Side chain by side chain: a minibinder for a nucleotidyltransferase domain

The target is a polymerase beta nucleotidyltransferase domain-containing protein from Bacteroidota, with this sequence: MDLIRKNISALNMLCEKHKVKQLYLFGSVLNNTFTNSSDIDLLIQFYQVDLQDYFDNYMDLKEELEKLFDRQVDLVEDHAIRNPIFRKVVDREKKLIYERKSS

The starting binder is a helical miniprotein of 77 residues: SELTRRIIRAAARTMFLQFVAKGGRLDREVAVKTMKRVFREKFGVELSEKEARELTEIAYNLGKYIYGAFVDKNFNQ

In silico complex, binder last:
Amino acid sequence: MDLIRKNISALNMLCEKHKVKQLYLFGSVLNNTFTNSSDIDLLIQFYQVDLQDYFDNYMDLKEELEKLFDRQVDLVEDHAIRNPIFRKVVDREKKLIYERKSS
Amino acid sequence: SELTRRIIRAAARTMFLQFVAKGGRLDREVAVKTMKRVFREKFGVELSEKEARELTEIAYNLGKYIYGAFVDKNFNQ
Repeated sequence: MDLIRKNISALNMLCEKHKVKQLYLFGSVLNNTFTNSSDIDLLIQFYQVDLQDYFDNYMDLKEELEKLFDRQVDLVEDHAIRNPIFRKVVDREKKLIYERKSS
Repeated sequence: SELTRRIIRAAARTMFLQFVAKGGRLDREVAVKTMKRVFREKFGVELSEKEARELTEIAYNLGKYIYGAFVDKNFNQ
């Protein structure tokens, strides 16, 4: 969580820029197995990103987050989770770190 | 290494667009042929058979994943 707090302003700017609806942490970053070499697991939903922009929007955000956190980021689209056991675990342990304000 | 990352990303973008064009079904041999063609036509690079297969192996799964994420926003299975 200190990694998020230290970078919260930049994180918010990236999320706004890349049309993020919701962003959650999950996995080792939330527990005592997280190390300086650990990947960051993020669960994401976008809003209103059309086909022609989707690939670049996803990849730009992933790369910018990797620069921000100085480690690999595993960016998982919430709607793409197919494994029901994985879905159940992620939904139980996930922690919201960004949510778009409707206005 | 940065050049390598940009090449892999361009290849993955190529695979993504092929998944779009093919409605989510892209044969791996077709993907290799497409990789050779696109790199020749858009980047002026003639990939060897080995190079095209290696690049396709890395890029195919990433392109497929991002395609799946895009379409699943509409409650596809």

The site on the target centres on a hydrophobic patch formed by Leu51, Tyr54, Phe55, Tyr58 and Met59. Beside it lie the acidic Asp56, Asp60 and Glu63, and a strand carrying Glu77 that leads on to His79, Ala80 and Arg82. The binder's first helix covers Phe55 and the acidic cluster, while its third runs across the patch toward His79.

All structures and binding outcomes here are computed, and none has been checked by experiment. Each mutant is made from the best design so far, the incumbent, and compared with it. Substitutions carry forward only when a mutant becomes the new incumbent.

The first mutant is Val20→Arg/Ala69→Ser. Val20, on the binder's first helix, rests against target Leu51, and Ala69, on the third, against target Glu77. Computed binding goes down. The mutant has no reliable predicted placement, so its contacts cannot be read. Both substitutions add size and polarity, and either could be responsible.

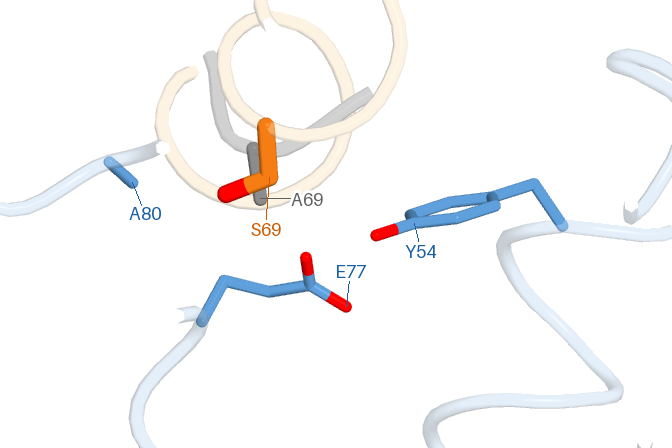
Ala69→Ser, with the old side chain in gray, the new one in orange, and target Tyr54, Glu77 and Ala80 in blue. In every panel, a dashed line is a polar contact in that particular model; only those that persist from model to model count as bonds in the text.

Val20→Ala/Ala69→Asp alters the same contacts with target Leu51 and Glu77. Computed binding falls steeply, and again the binder's position is uncertain. A carboxylate next to Glu77 would plausibly be repelled, though this pair alone cannot separate the two substitutions.

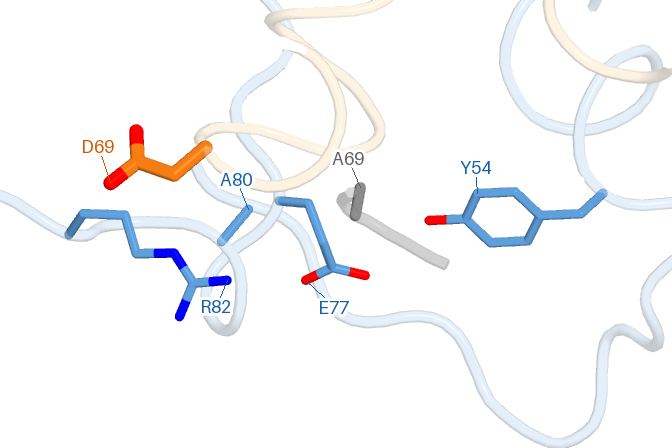
Ala69→Asp, overlaid on the incumbent's pose, with target Tyr54, Glu77, Ala80 and Arg82.

Lys73→Ala shortens a third-helix residue that lies against target His79. Computed binding goes up sharply, and this mutant becomes the incumbent. The alanine touches both His79 and Glu77 of the target, which suggests that a compact side chain fits here more easily than a long, flexible one.

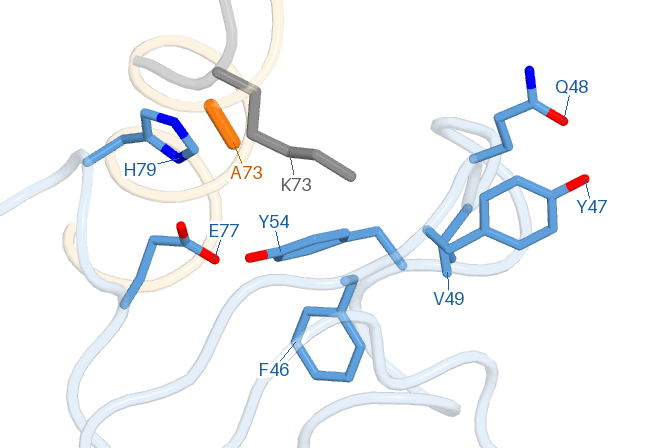
Lys73→Ala among target residues including Tyr54, Glu77 and His79.

Tyr65→Phe removes the hydroxyl from a third-helix tyrosine that hydrogen-bonds to the backbone of target Glu77. The result is a large drop in computed binding. Phenylalanine only grazes target Tyr58 and Leu75 and cannot make the bond, so the hydroxyl probably fastens this helix to the target's strand.

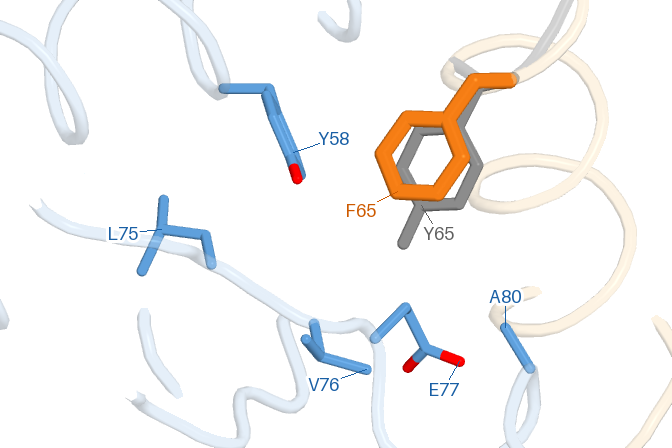
Tyr65→Phe with target Tyr58, Leu75, Val76, Glu77 and Ala80.

Arg9→Lys changes a first-helix residue that lies against target Phe55, Met59 and Glu63 and forms salt bridges with Asp56, Asp60 and Glu63. Computed binding declines. Lysine still pairs with Asp60 and Glu63 but loses Asp56, Phe55 and Met59, and binder Arg6 loses its bridge to Glu63. Arginine's broad, flat guanidinium group seems to offer reach and packing that charge alone cannot replace.

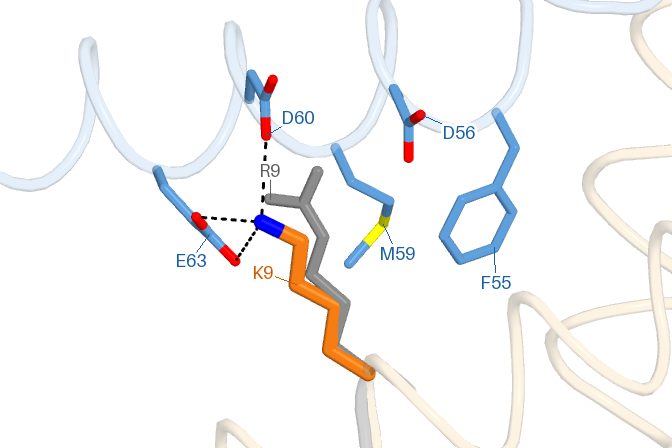
Arg9→Lys with target Phe55, Asp56, Met59, Asp60 and Glu63.

Asp72→Trp replaces a third-helix residue that touches target His79 and Ala80 and forms a salt bridge with Arg82. Computed binding holds about steady. Tryptophan lies against the same residues, while binder Asn76 gains contact with His79 and binder Arg13 loses its packing against target Asp56. The added surface may offset what is lost.

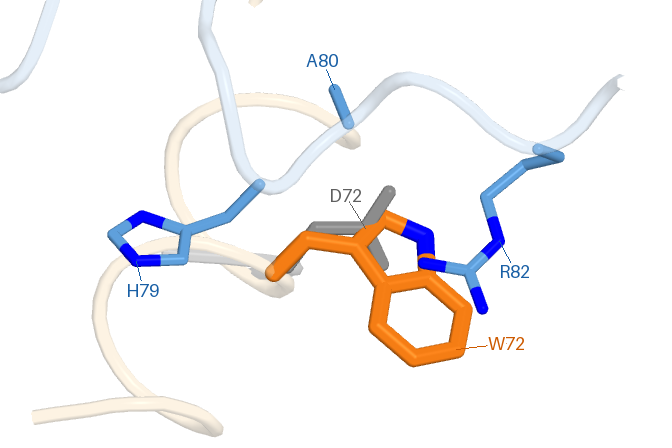
Asp72→Trp with target His79, Ala80 and Arg82.

Asp72→Lys reverses the charge facing target Arg82. Once more, computed binding is essentially unchanged. Lysine keeps the contacts with target His79 and Ala80 and sits near Arg82 despite their like charges, so the aspartate's salt bridge appears to bring little net benefit.

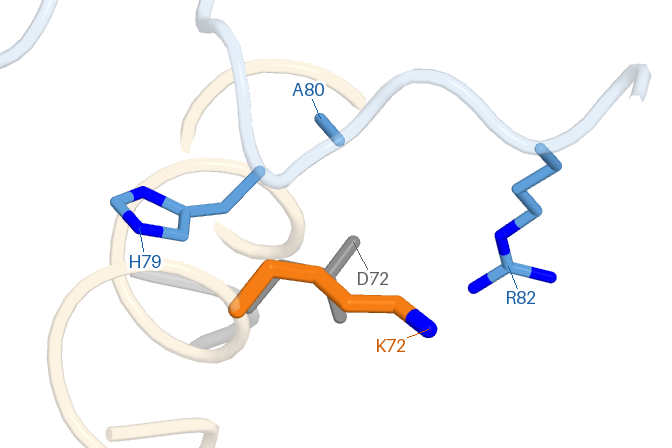
Asp72→Lys with target His79, Ala80 and Arg82.

Phe70→Val exchanges a third-helix ring that meets target Leu51 and Tyr54 for a short, branched side chain. Computed binding goes far down. Valine still touches both, but binder Phe16 loses Leu51, and target Ala80 now meets binder Tyr65 instead of Asp72. Valine probably fills too little of the patch, letting its neighbours shift.

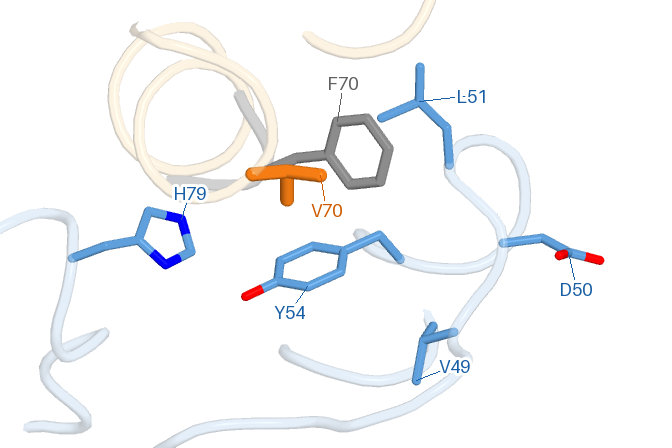
Phe70→Val with target Val49, Asp50, Leu51, Tyr54 and His79.

Ala12→Glu puts an acid where the first helix meets target Phe55. This lowers computed binding. Glutamate keeps the contact, but binder Leu62 replaces Ile66 against target Met59, and binder Gln77 reaches target His79. Binder Arg6 and Arg13 also lose contacts with the acidic cluster. A negative charge is likely unwelcome against an aromatic ring so near the target's own acids.

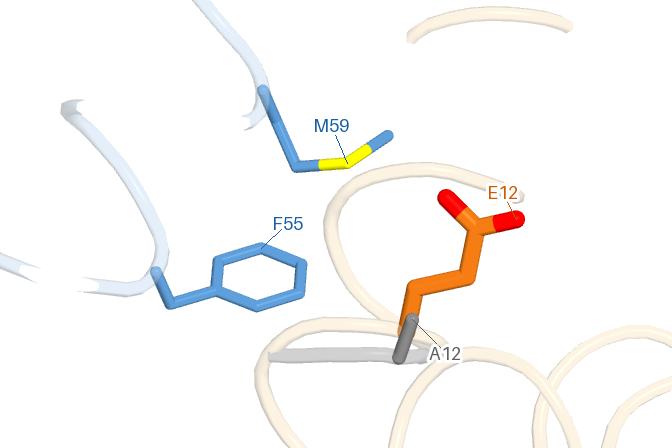
Ala12→Glu with target Phe55 and Met59.

Phe70→Met offers target Leu51 and Tyr54 a flexible hydrophobic chain in place of the ring. Computed binding goes down, though less than with valine. Methionine reaches both residues and binder Asn76 picks up target His79, but binder Phe16 again loses Leu51. The order of phenylalanine, methionine and valine suggests that this spot rewards bulk, ideally aromatic.

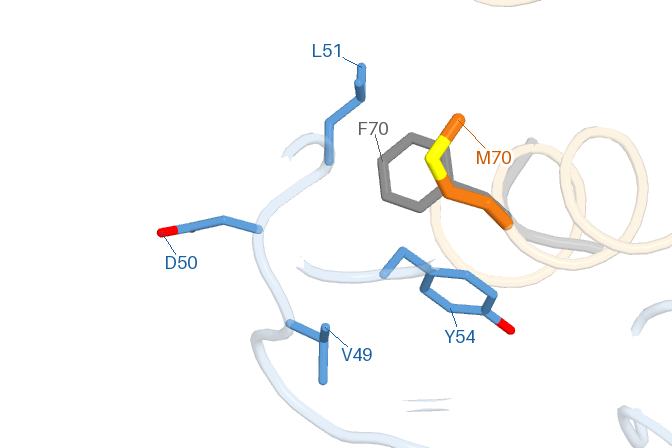
Phe70→Met with target Val49, Asp50, Leu51 and Tyr54.

Leu17→Phe enlarges a first-helix residue that has no consistent contact with the target. Computed binding rises, and Phe17 joins Ala73 in the incumbent. The ring lies against target Gln52, apparently extending the interface to a surface that leucine does not reach.

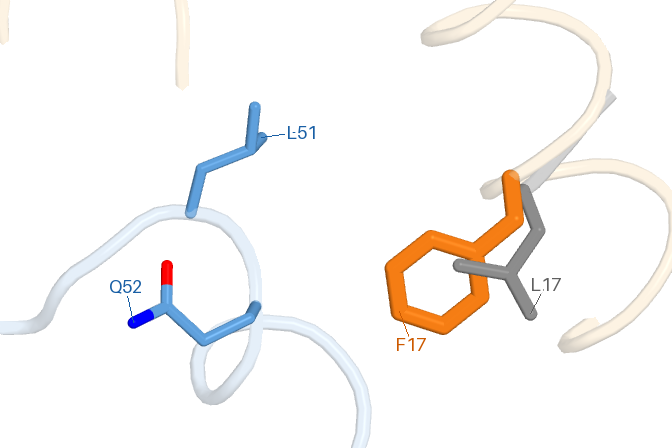
Leu17→Phe with target Leu51 and Gln52.

Ala73→Thr adds a branch and a hydroxyl beside target His79. Computed binding drops. Threonine hydrogen-bonds to target Glu77 but gives up His79, while binder Tyr65 gains target Tyr58 and Ala80, and binder Asp72 loses Ala80. Alanine outperforms both threonine and lysine, so small size seems to matter more here than a polar partner.

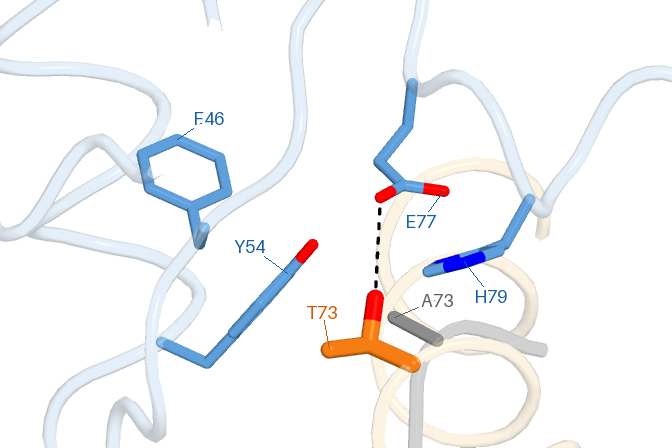
Ala73→Thr with target Phe46, Tyr54, Glu77 and His79.

Tyr65→Arg replaces the tyrosine bonded to the backbone of target Glu77 with a long, charged side chain. Computed binding moves down. Arginine forms a salt bridge with target Asp74 and bonds to the backbone of Leu75 instead. Binder Ala73 loses target His79, and binder Arg5 switches from target Glu63 to Glu66. The new bonds, at another point on the strand, may hold the helix less well than the rigid tyrosine does.

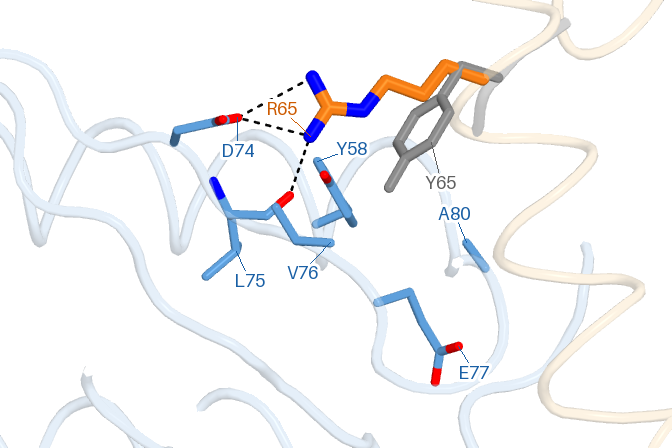
Tyr65→Arg with target residues including Tyr58, Asp74, Leu75 and Glu77.

Phe39→Ala/Asp72→Ala trims a second-helix residue with no regular target contact, along with the aspartate that meets target His79, Ala80 and Arg82. Computed binding goes up, and both substitutions enter the incumbent. Ala39 stays clear of the target, and Ala72 keeps His79 and Ala80 without the salt bridge. Binder Leu62 gains target Met59, while binder Arg5 and Ala73 lose target Glu63 and His79, respectively. Shedding a charge that is costly to strip of water could help, but neither substitution is tested alone.

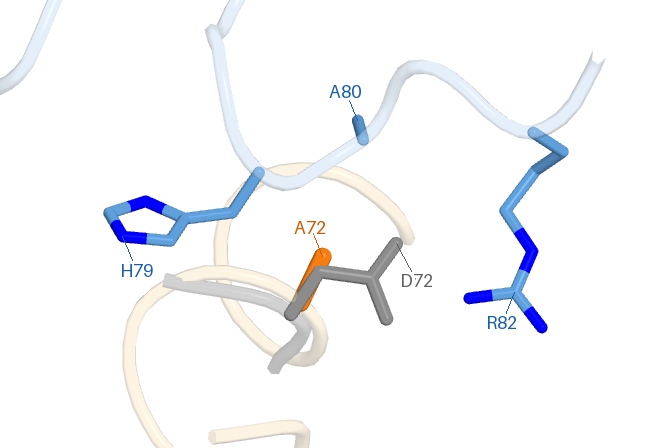
Asp72→Ala with target His79, Ala80 and Arg82.

Arg13→Ile changes a first-helix residue that lies across target Phe55 and Asp56 and forms a salt bridge with the latter. Computed binding plunges, and the model gives no dependable arrangement of the complex. Isoleucine has neither the charge nor the length to pair with Asp56, which may explain the loss.

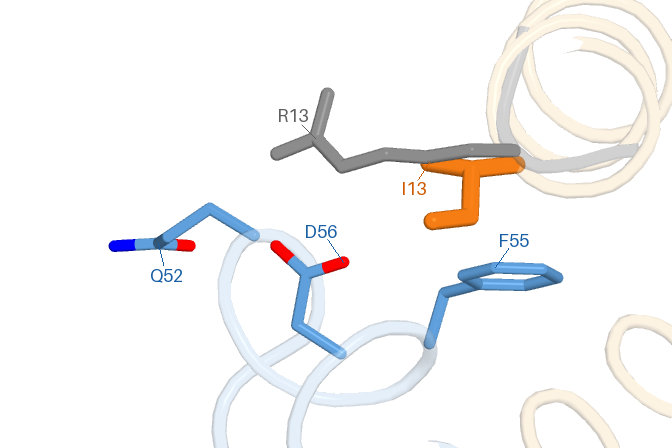
Arg13→Ile, overlaid on the incumbent's pose, with target Gln52, Phe55 and Asp56.

Tyr65→Arg/Ala72→Asp alters the tyrosine that meets target Tyr58 and the Glu77 backbone, and the alanine against target His79 and Ala80. Computed binding goes down a long way. Arginine again takes up target Asp74 and the Leu75 backbone, while aspartate keeps His79, loses Ala80 and pairs with Arg82. The fall exceeds that for Tyr65→Arg alone, hinting that the aspartate adds a cost, although the incumbents differ.

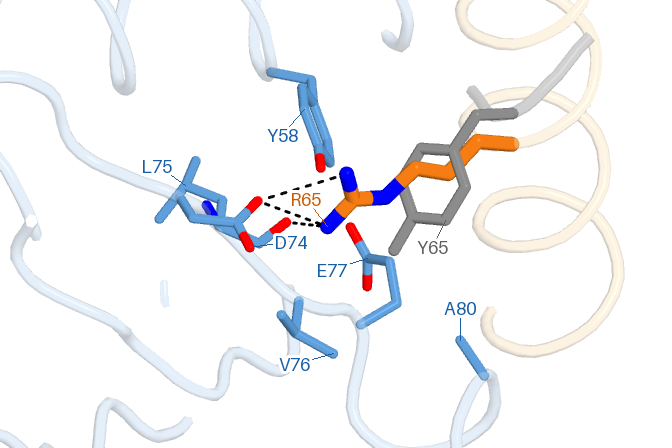
Tyr65→Arg in the double mutant, with target residues including Tyr58, Asp74, Leu75 and Glu77.

Ala69→Val adds two methyl groups where the third helix meets target Glu77. A large fall in computed binding follows. Valine touches target Tyr54 as well as Glu77, but binder Phe16 loses Tyr54, and binder Tyr65 loses its bond to the strand. The extra bulk probably props the helix away, consistent with the earlier mutants carrying serine or aspartate here.

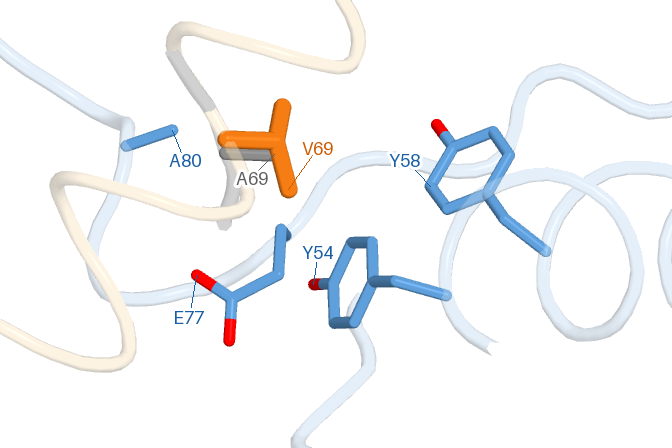
Ala69→Val with target Tyr54, Tyr58, Glu77 and Ala80.

Val20→Ala, now on its own, shortens the side chain against target Leu51. Computed binding stays about level, and the incumbent keeps its valine. Alanine still touches Leu51, and binder Tyr67, Ala69 and Phe70 gain contacts with target Leu51, Tyr54 and Asp50, respectively. This tolerance points to the aspartate as the likely problem in Val20→Ala/Ala69→Asp.

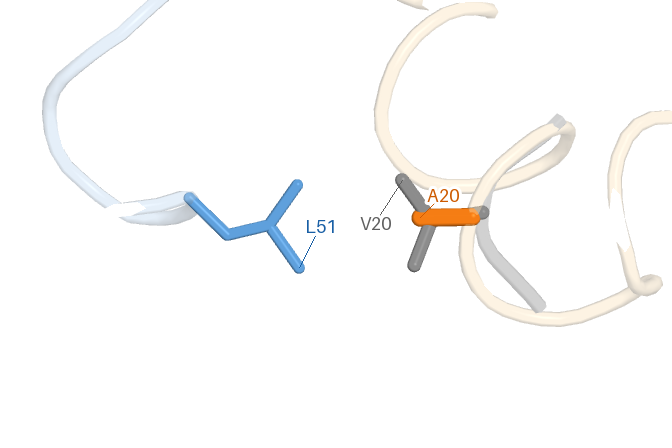
Val20→Ala with target Leu51.

Phe17→Leu/Ala72→Asp restores two starting residues, replacing the ring on target Gln52 and the alanine on target His79 and Ala80. Computed binding goes down sharply. Leucine makes no lasting target contact, while aspartate keeps both of alanine's partners and regains the bridge to Arg82. Losing Gln52 and reintroducing the charge may both contribute, in unknown proportions.

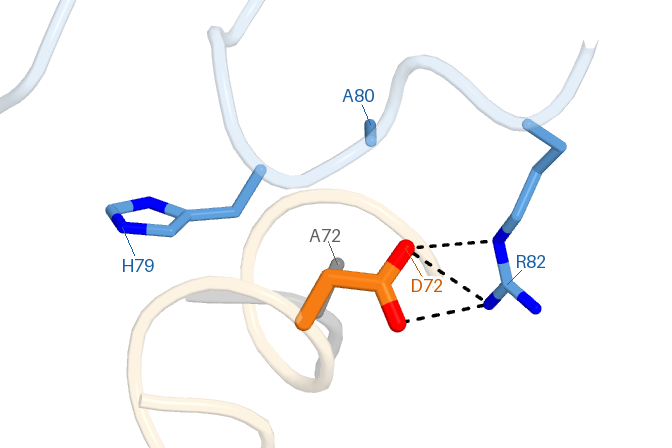
Ala72→Asp with target His79, Ala80 and Arg82.

The best design overall carries Leu17→Phe/Phe39→Ala/Asp72→Ala/Lys73→Ala. Its computed binding is far above that of the start, and its interface is predicted with confidence. Its sequence is: SELTRRIIRAAARTMFFQFVAKGGRLDREVAVKTMKRVAREKFGVELSEKEARELTEIAYNLGKYIYGAFVAANFNQ

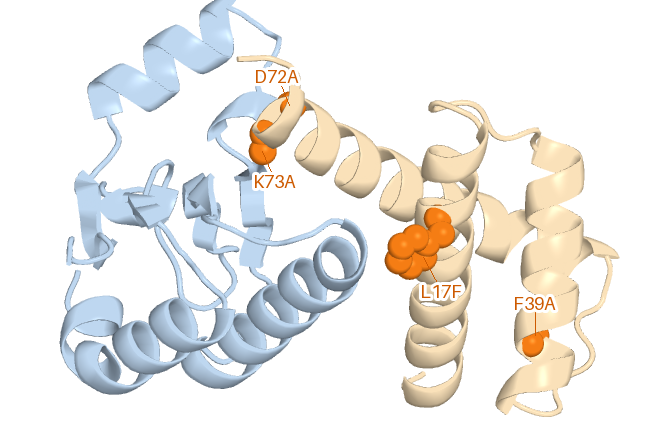
The final complex, with the target in pale blue, the binder in pale orange, and side chains that differ from the start as orange spheres.

On the binder's first helix, the predictions favor arginines at positions 9 and 13, which can lie against target Phe55 while pairing with the acidic cluster. Between them, position 12 does better as alanine than as an acid. The hydrophobic patch wants a large ring at binder position 70, alongside Phe16 and Ile66, which contact the patch but are not varied here. Another phenylalanine at position 17 extends the interface to target Gln52, and position 20 accepts valine or alanine.

Along the third helix, the predictions favor a tyrosine at position 65 to bond with the backbone of target Glu77, followed by alanines at 69 and 73, where there seems to be little room. Position 72 is more tolerant, with alanine in the best design. The things to avoid are extra bulk facing Glu77, acids near the target's own acids, and the assumption that an added salt bridge or hydrogen bond will raise computed binding, since several mutants gain one and still fall behind.